# Mutating a nanobody against a Thermoplasmata multidrug transporter

The target was a multidrug transporter from Thermoplasmata, possibly just one domain of it.

Target sequence: MKNRENMSAEDLRKESDWALFRERRQEWIGKYYTRLLTECAEDLYGPGTPSERFWNLEKHIREKKRILWRLDEFSRTTMHRVITDMLELNVITFADLEGFSDLFTECVKDALDMRKSIPD

Starting nanobody, numbered sequentially along the chain: QVQLAESGGGLVQAGGSLRLSCAASGRTSNLRSMGWFRQAPGKERDFVAGINFTKGSTYYADSVKGRFTITRDNYKNTLYLQMDSLKPEDTAVYYCKGQDVDRALGTVDLVWGQGTLVTVSS

Co-folded model of the target and the binder:
């Protein structure tokens, strides 16, 4: 832990934002898993032969695994990207960022705007 | 709740055609897919054809590919099965199935119609 007497106002702001992320991330990730389980049940009980349903389910899980690995990252340096990813996926909204610093929220909003302006 | 009602079954000669209908009523906004199954006496209920409403994809059992066509009328919430080149082996009770998904509750419920008999004579 940094010495409080040497922490800048920016350092204190970053630590406050990090503390909120630590507190809330498990609930947010849980929402995403609940959504994914519902989508998997749609595949499992969806249209198609038993073989088609099995392989649709496997493909769905495989495609989402890459997203899940990114959302599970847990560090100060990846926090803003993880939250940006969760906003883009509609797992959370800006209302869920209540209590985060204005600078952090603006940074995330700018990152989202940048993604919309850059073709893949 | 969603309710499904089949119609259009009957007696037809081999080589003939029938069109089955399945009308969905009630709270249909949560339906994510619909399909047709059939059950011959003494056999298990087998998949015939289905539509995934989200992807728009259609699915057919190998035994009916090229002969049966599944379509949907979104405005009437009605699923159709056009059955051409019918064979005696197609004789069965045909059931409509719906997949009702409540994403807020995280539940998937299967809804079945009452069935309609199709008899194909040689």
């Amino acid at each position: 832990m940094k010495n409080r007497e040497n922490m800048s106002a920016e350092d204190l702001r970053k630590e406050s934002d990090w503390a909120l992320f630590r507190e809330r991330r498990q609930e947010w990730i849980g929402k995403y898993y609940t959504r994914l389980l519902t989508e998997c049940a749609e595949d499992l009980y969806g249209p198609g032969t038993p073989s088609e349903r099995f392989w649709n389910l496997e493909k769905h899980i495989r495609e989402k695994k890459r997203i899940l690995w990114r959302l599970d990252e847990f560090s100060r340096t990846t926090m803003h990207r993880v939250i940006t990813d969760m906003l883009e996926l509609n797992v959370i909204t800006f209302a869920d960022l209540e209590g985060f610093s204005d600078l952090f929220t603006e940074c995330v909003k700018d990152a989202l705007d940048m993604r919309k302006s850059i073709p893949d | 709740q969603v309710q499904l009602a089949e119609s259009g079954g009957g007696l037809v000669q081999a080589g003939g055609s029938l069109r089955l209908s399945c009308a969905a009523s009630g709270r249909t906004s949560n339906l994510r897919s619909m399909g047709w199954f059939r059950q011959a006496p003494g056999k298990e209920r087998d998949f015939v054809a289905g539509i995934n409403f989200t992807k728009g994809s259609t699915y057919y059992a190998d035994s009916v590919k090229g002969r049966f066509t599944i379509t949907r009328d979104n405005y009437k919430n009605t699923l159709y099965l056009q059955m051409d080149s019918l064979k005696p082996e197609d004789t069965a009770v045909y059931y409509c199935k719906g997949q009702d998904v409540d994403r807020a509750l995280g539940t998937v419920d299967l809804v079945w119609g009452q069935g309609t008999l199709v008899t194909v004579s040689s």

All structures and outcomes here were predicted rather than measured, so real binding may differ.

## Round 1: V101N

V101N replaced a hydrophobic valine in the binder's CDR3 with a polar asparagine. The starting design could not be placed reliably on the target, so Val101 had no known partners. Predicted binding was reduced. The variant's placement was also uncertain, leaving no contacts to explain the drop.

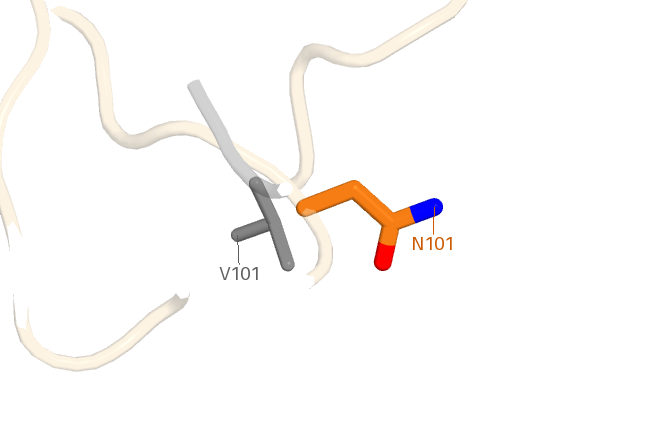
V101N with the old binder laid onto the new pose, the old side chain gray and the new one orange; target residues, blue in close-ups, are too distant to appear. Throughout, dashed lines are the polar contacts of just the one model drawn; the discussion ignores those that don't recur across predictions.

## Round 2: S33G and V101L

S33G removed a small polar side chain from CDR1, while V101L lengthened the CDR3 valine. Neither original residue had assignable contacts. The pair underperformed the starting design in silico. No reliable binding mode emerged, and the effects of the two mutations could not be separated.

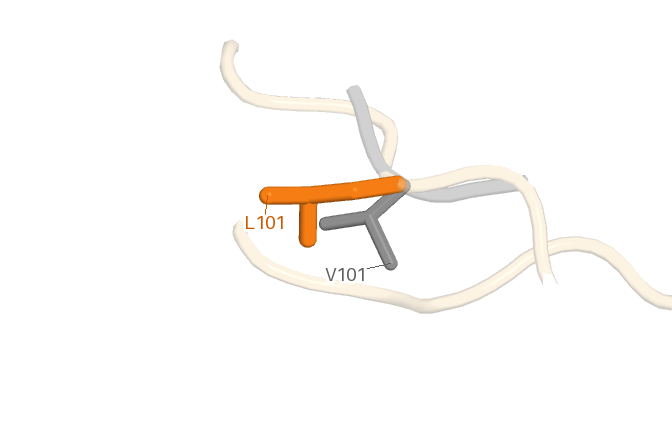
V101L with the old binder laid onto the new pose and no target residue near enough to draw.

## Round 3: I51G

In CDR2, I51G removed the side chain of Ile51, whose position relative to the target was unknown. The result was a poorer predicted binder, still without trustworthy contacts. This isoleucine usually faces a nanobody's core, so glycine may have loosened the loop's support.

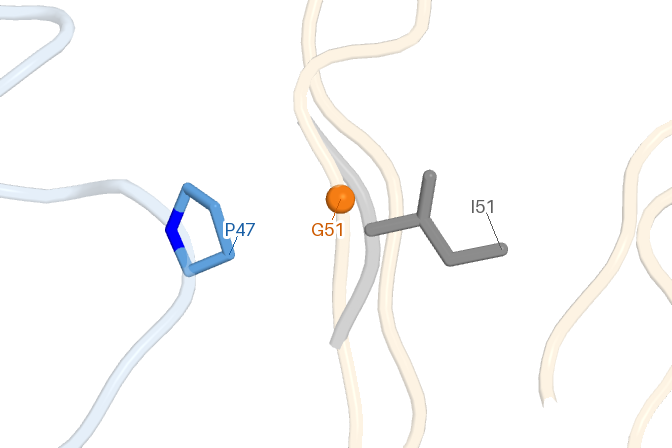
I51G shown with target Pro47.

## Round 4: R32Y

R32Y exchanged a positively charged CDR1 arginine, with no established partner, for an aromatic tyrosine. The mutation was predicted to destabilize the complex, and the starting design stayed in place. The pose remained too uncertain to supply a reason.

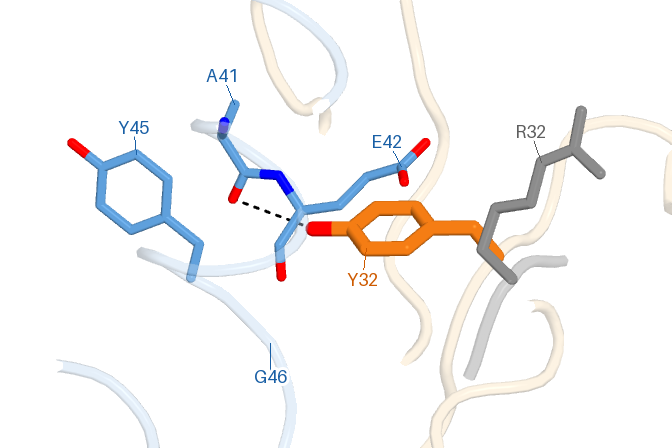
R32Y shown with target Ala41, Glu42, Tyr45 and Gly46.

## Round 5: S57K and Q99L

S57K put a lysine in CDR2, and Q99L swapped a polar CDR3 glutamine for leucine. Neither old residue had dependable contacts. Predicted binding was greatly improved, and this became the best design so far, with both mutations carried forward.

The nanobody now had a credible pose. Its Leu99 rested against Glu42 and Tyr45 on a target helix, whereas Lys57 made no consistent contact. Leucine plausibly suited the tyrosine ring and the aliphatic stem of the glutamate, although neither mutation was tested alone to settle the credit.

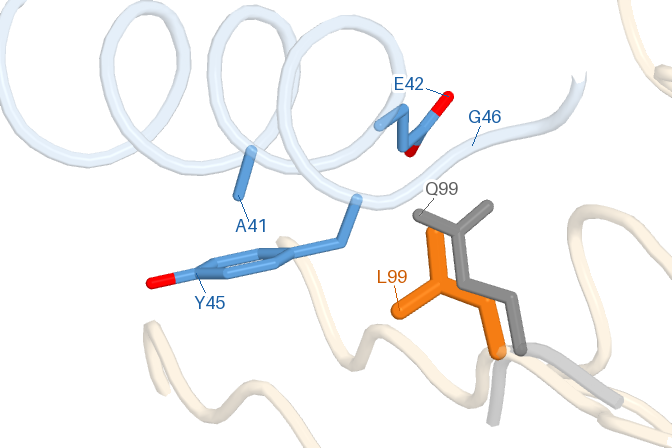
Q99L shown with target Ala41, Glu42, Tyr45 and Gly46.

## Round 6: D102N

D102N neutralized Asp102 in CDR3, which only grazed target Thr38. Predicted binding was essentially unchanged, and the mutation was not kept. Asn102 had no persistent partner, suggesting that neither the charge nor the light contact mattered much.

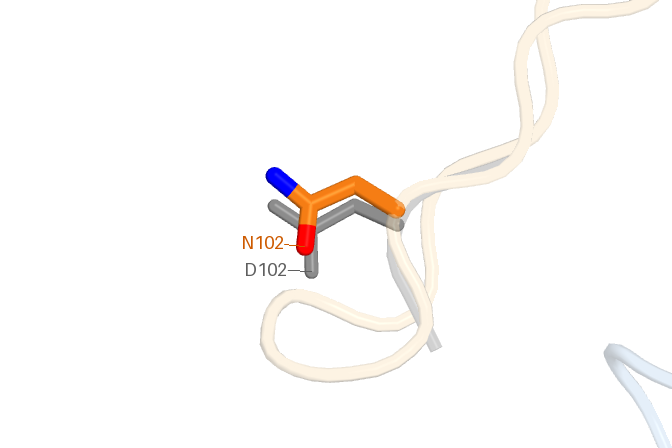
D102N, with no target residue close enough to draw.

## Round 7: G56K

G56K added a long, positive side chain at CDR2 Gly56, which had no regular contact with the target. The variant performed about as well in silico as the best design so far, so glycine stayed. Lys56 found no lasting partner either, and its charge probably faced solvent.

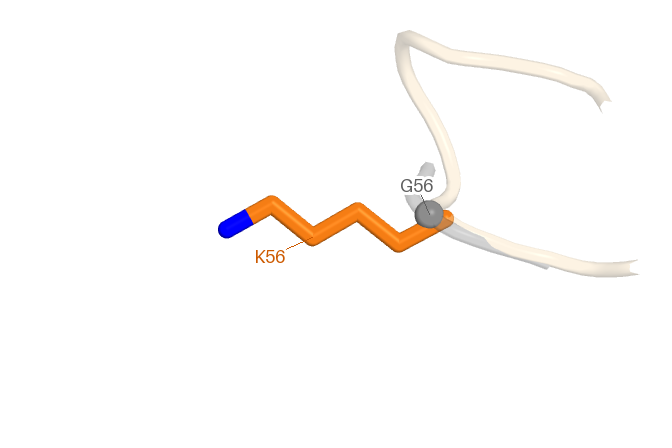
G56K, with no target residue within drawing distance.

## Round 8: G50L

Gly50 in CDR2 lightly brushed target Pro47, and G50L gave it a branched hydrophobic side chain. This was predicted to destabilize the complex severely and was discarded. The nanobody could no longer be placed with confidence. Most likely, glycine had left room for the target's proline loop, and leucine filled that space.

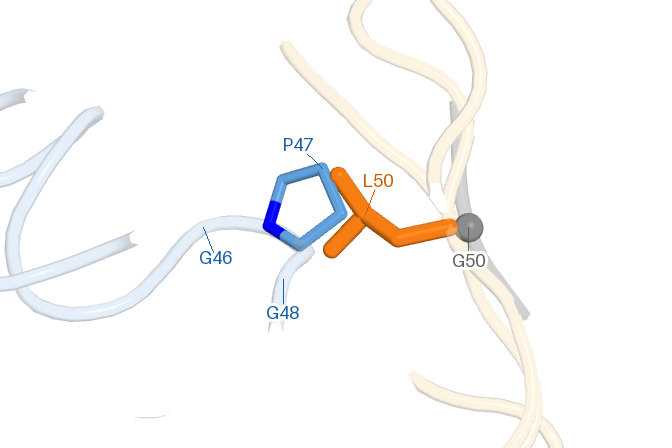
G50L with the variant laid onto the earlier design's pose, beside target Gly46, Pro47 and Gly48.

## Round 9: D109E

D109E extended an acidic CDR3 side chain by one methylene group. Asp109 had not engaged the target consistently. Predicted binding stayed about level, and aspartate was retained. Glu109 also lacked a stable contact, so the extra reach apparently offered nothing.

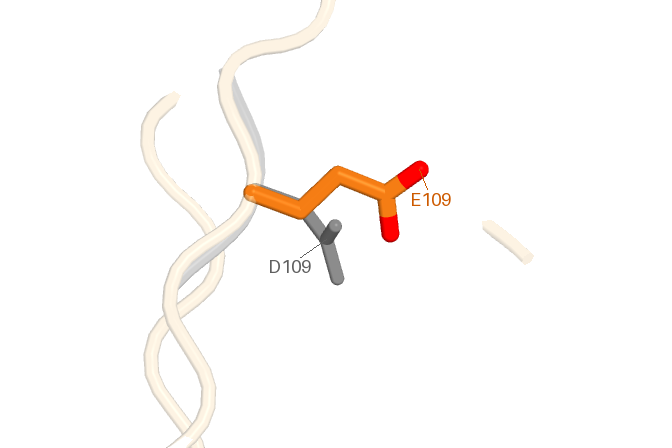
D109E, with no target residue near enough to show.

## Round 10: V101A

V101A trimmed the CDR3 valine, which in the best design so far lay against target Thr38 and Glu42. The variant outperformed that design in silico by a wide margin and replaced it.

Ala101 kept the contact with Glu42 but not Thr38. Elsewhere, binder Asn52 eased away from target Pro47, binder Val108 eased away from target Ala41, and binder Arg103 lost a salt bridge to target Glu39. These losses did not explain the gain. Perhaps a lone methyl group let CDR3 sit against the helix with less strain.

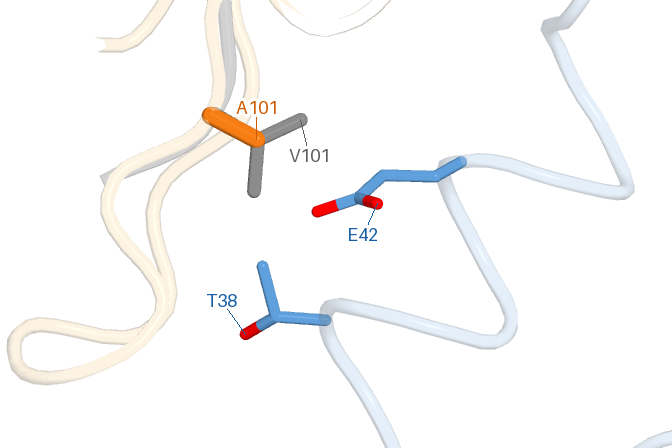
V101A shown with target Thr38 and Glu42.

## Round 11: R103E

R103E reversed the charge of CDR3 Arg103, which stretched along target Arg35, Thr38 and Glu39 and formed a salt bridge with Glu42. The variant was a poorer predicted binder, so arginine stayed.

Glu103 touched only Thr38. Binder Ala101 also lost its contact with Glu42, although binder Val108 settled against target Ala41 and Tyr45. The likely cost was trading a salt bridge for repulsion from the acidic helix.

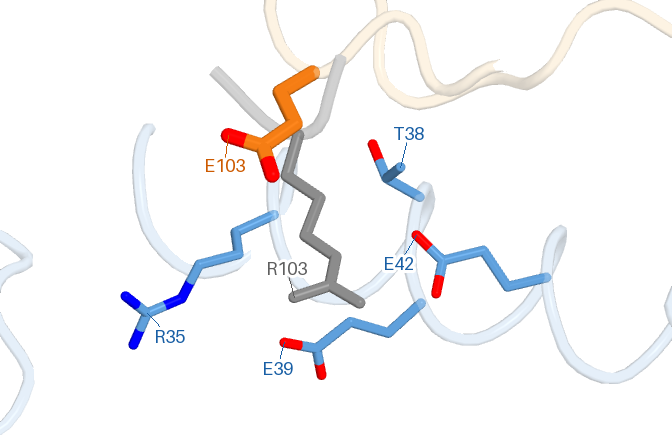
R103E shown with target Arg35, Thr38, Glu39 and Glu42.

## Round 12: N52V and V108F

N52V made a CDR2 position hydrophobic, and V108F put an aromatic ring in CDR3. Asn52 had only skimmed target Pro47, as Val108 had target Thr38 and Ala41. Together the mutations reduced predicted binding, and neither was kept.

Val52 now sat against Pro47, and Phe108 against target Ala41 and Tyr45. Binder Arg103 regained its salt bridge to target Glu39, but binder Lys55 lost its own to target Asp43. The closer hydrophobic contacts may have shifted the loops at the expense of that pairing, though which mutation was responsible remained open.

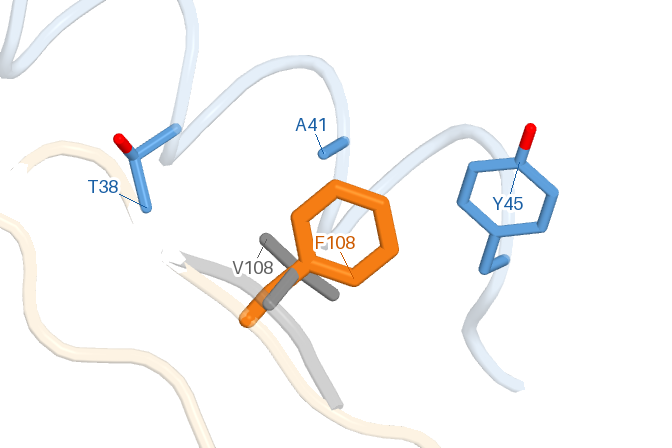
V108F shown with target Thr38, Ala41 and Tyr45.

## Round 13: G106N and V108Y

G106N and V108Y enlarged two CDR3 residues with glancing contacts, Gly106 to target Thr34 and Thr38, and Val108 to target Thr38 and Ala41. In silico the pair underperformed the best design so far and was dropped.

The nanobody took a different pose, with Tyr108 against target His80 and Phe104 and Asn106 lacking a consistent partner. Added bulk or the loss of glycine's flexibility may have disfavored the earlier arrangement.

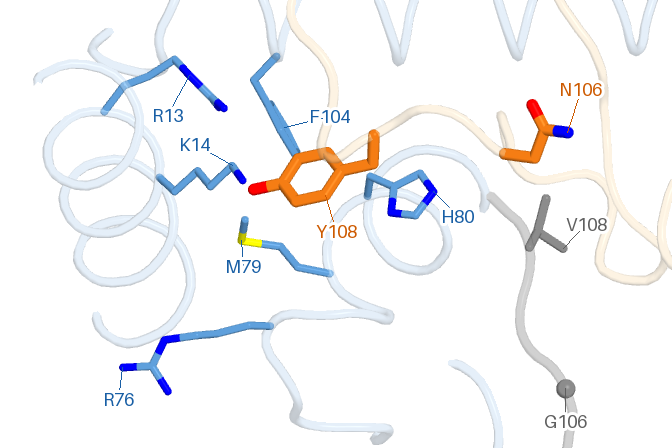
V108Y and G106N with the old binder laid onto the new pose, beside target Arg13, Lys14, Arg76, Met79, His80 and Phe104.

## Round 14: A101L

A101L enlarged the CDR3 alanine that rested on target Glu42. Predicted binding was sharply reduced, and alanine was retained.

Leu101 contacted target Thr38 instead. Binder Asn52 and Val108 gained contacts with target Pro47 and Tyr45, respectively. However, binder Tyr59 lost its contact with target Glu52 and its hydrogen bond to Asn56, and binder Arg103 came off target Glu39. Leucine probably acted as a wedge that tilted the nanobody. A preference for small size would also fit alanine beating valine, and the earlier results with asparagine and leucine, though those lacked reliable poses.

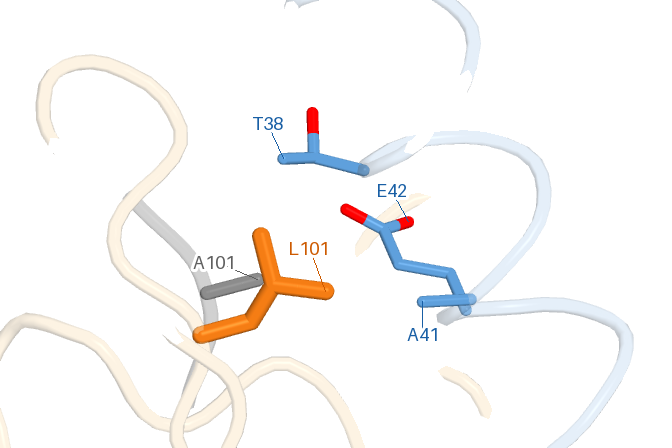
A101L shown with target Thr38, Ala41 and Glu42.

## Round 15: L99I

L99I moved the branch point of the CDR3 side chain lying against target Glu42 and Tyr45. The variant was a comparable predicted binder, so leucine stayed. Ile99 touched the same residues, suggesting that hydrophobic character and size mattered more here than exact shape.

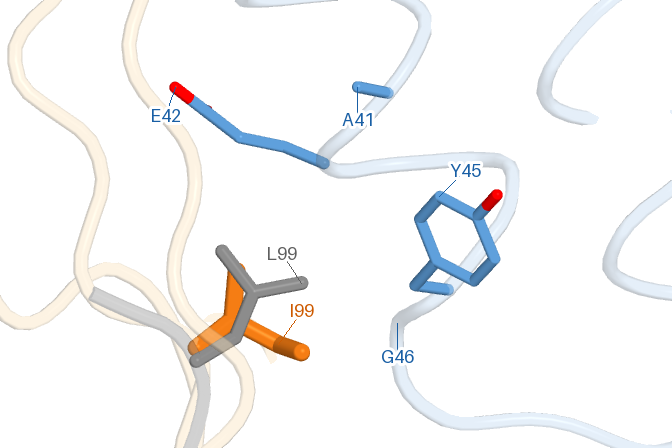
L99I shown with target Ala41, Glu42, Tyr45 and Gly46.

## The final design

The best design overall came from round 10 and carried S57K, Q99L and V101A. It was a far better predicted binder than the starting nanobody, with an interface modelled at moderate confidence.

Final sequence: QVQLAESGGGLVQAGGSLRLSCAASGRTSNLRSMGWFRQAPGKERDFVAGINFTKGKTYYADSVKGRFTITRDNYKNTLYLQMDSLKPEDTAVYYCKGLDADRALGTVDLVWGQGTLVTVSS

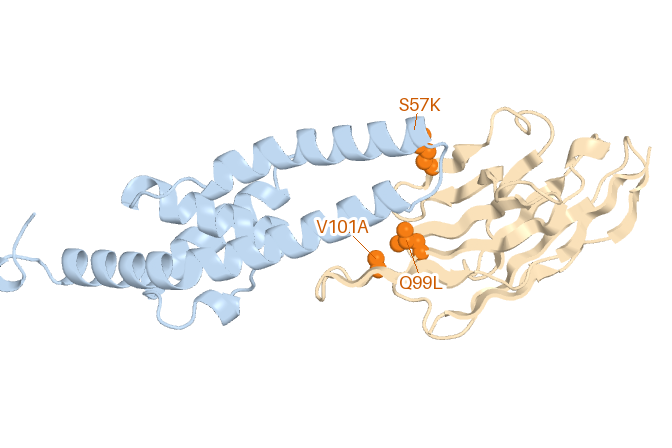
The whole final complex, with the target pale blue, the binder pale orange and the side chains from S57K, Q99L and V101A as orange spheres.

## What the predictions favored for this target

The predictions favored a binder covering the target's acidic helix from Thr34 to Tyr45, the following Pro47 loop, and Glu52 and Asn56 beyond it. In CDR3, they preferred a medium-sized hydrophobic residue at position 99, either leucine or isoleucine, against target Glu42 and Tyr45, and a small alanine at 101. Binder Leu110 also lay against Tyr45, while binder Lys97 hydrogen-bonded to that tyrosine's backbone.

Positive charge appeared useful where it had a partner. Binder Arg32 and Arg103 formed salt bridges with target Glu42, and binder Lys55 with target Asp43. The target's Pro47 loop was cradled by binder Ser33, framework Phe47 and Tyr59, with Gly50 apparently leaving it room. Tyr59 also reached target Glu52 and Asn56. Several of these roles rested on the modelled contacts alone.

The predictions argued against bulk at binder positions 50 and 101, an acid at 103 and, on the starting design, R32Y and I51G. Aromatics at 108 also fared worse, though only tested alongside other mutations. The substitutions tried at 56, 102 and 109 made little difference. Overall, room for the loops and complementary charge seemed to do more for predicted binding than extra hydrophobic contact around the edges.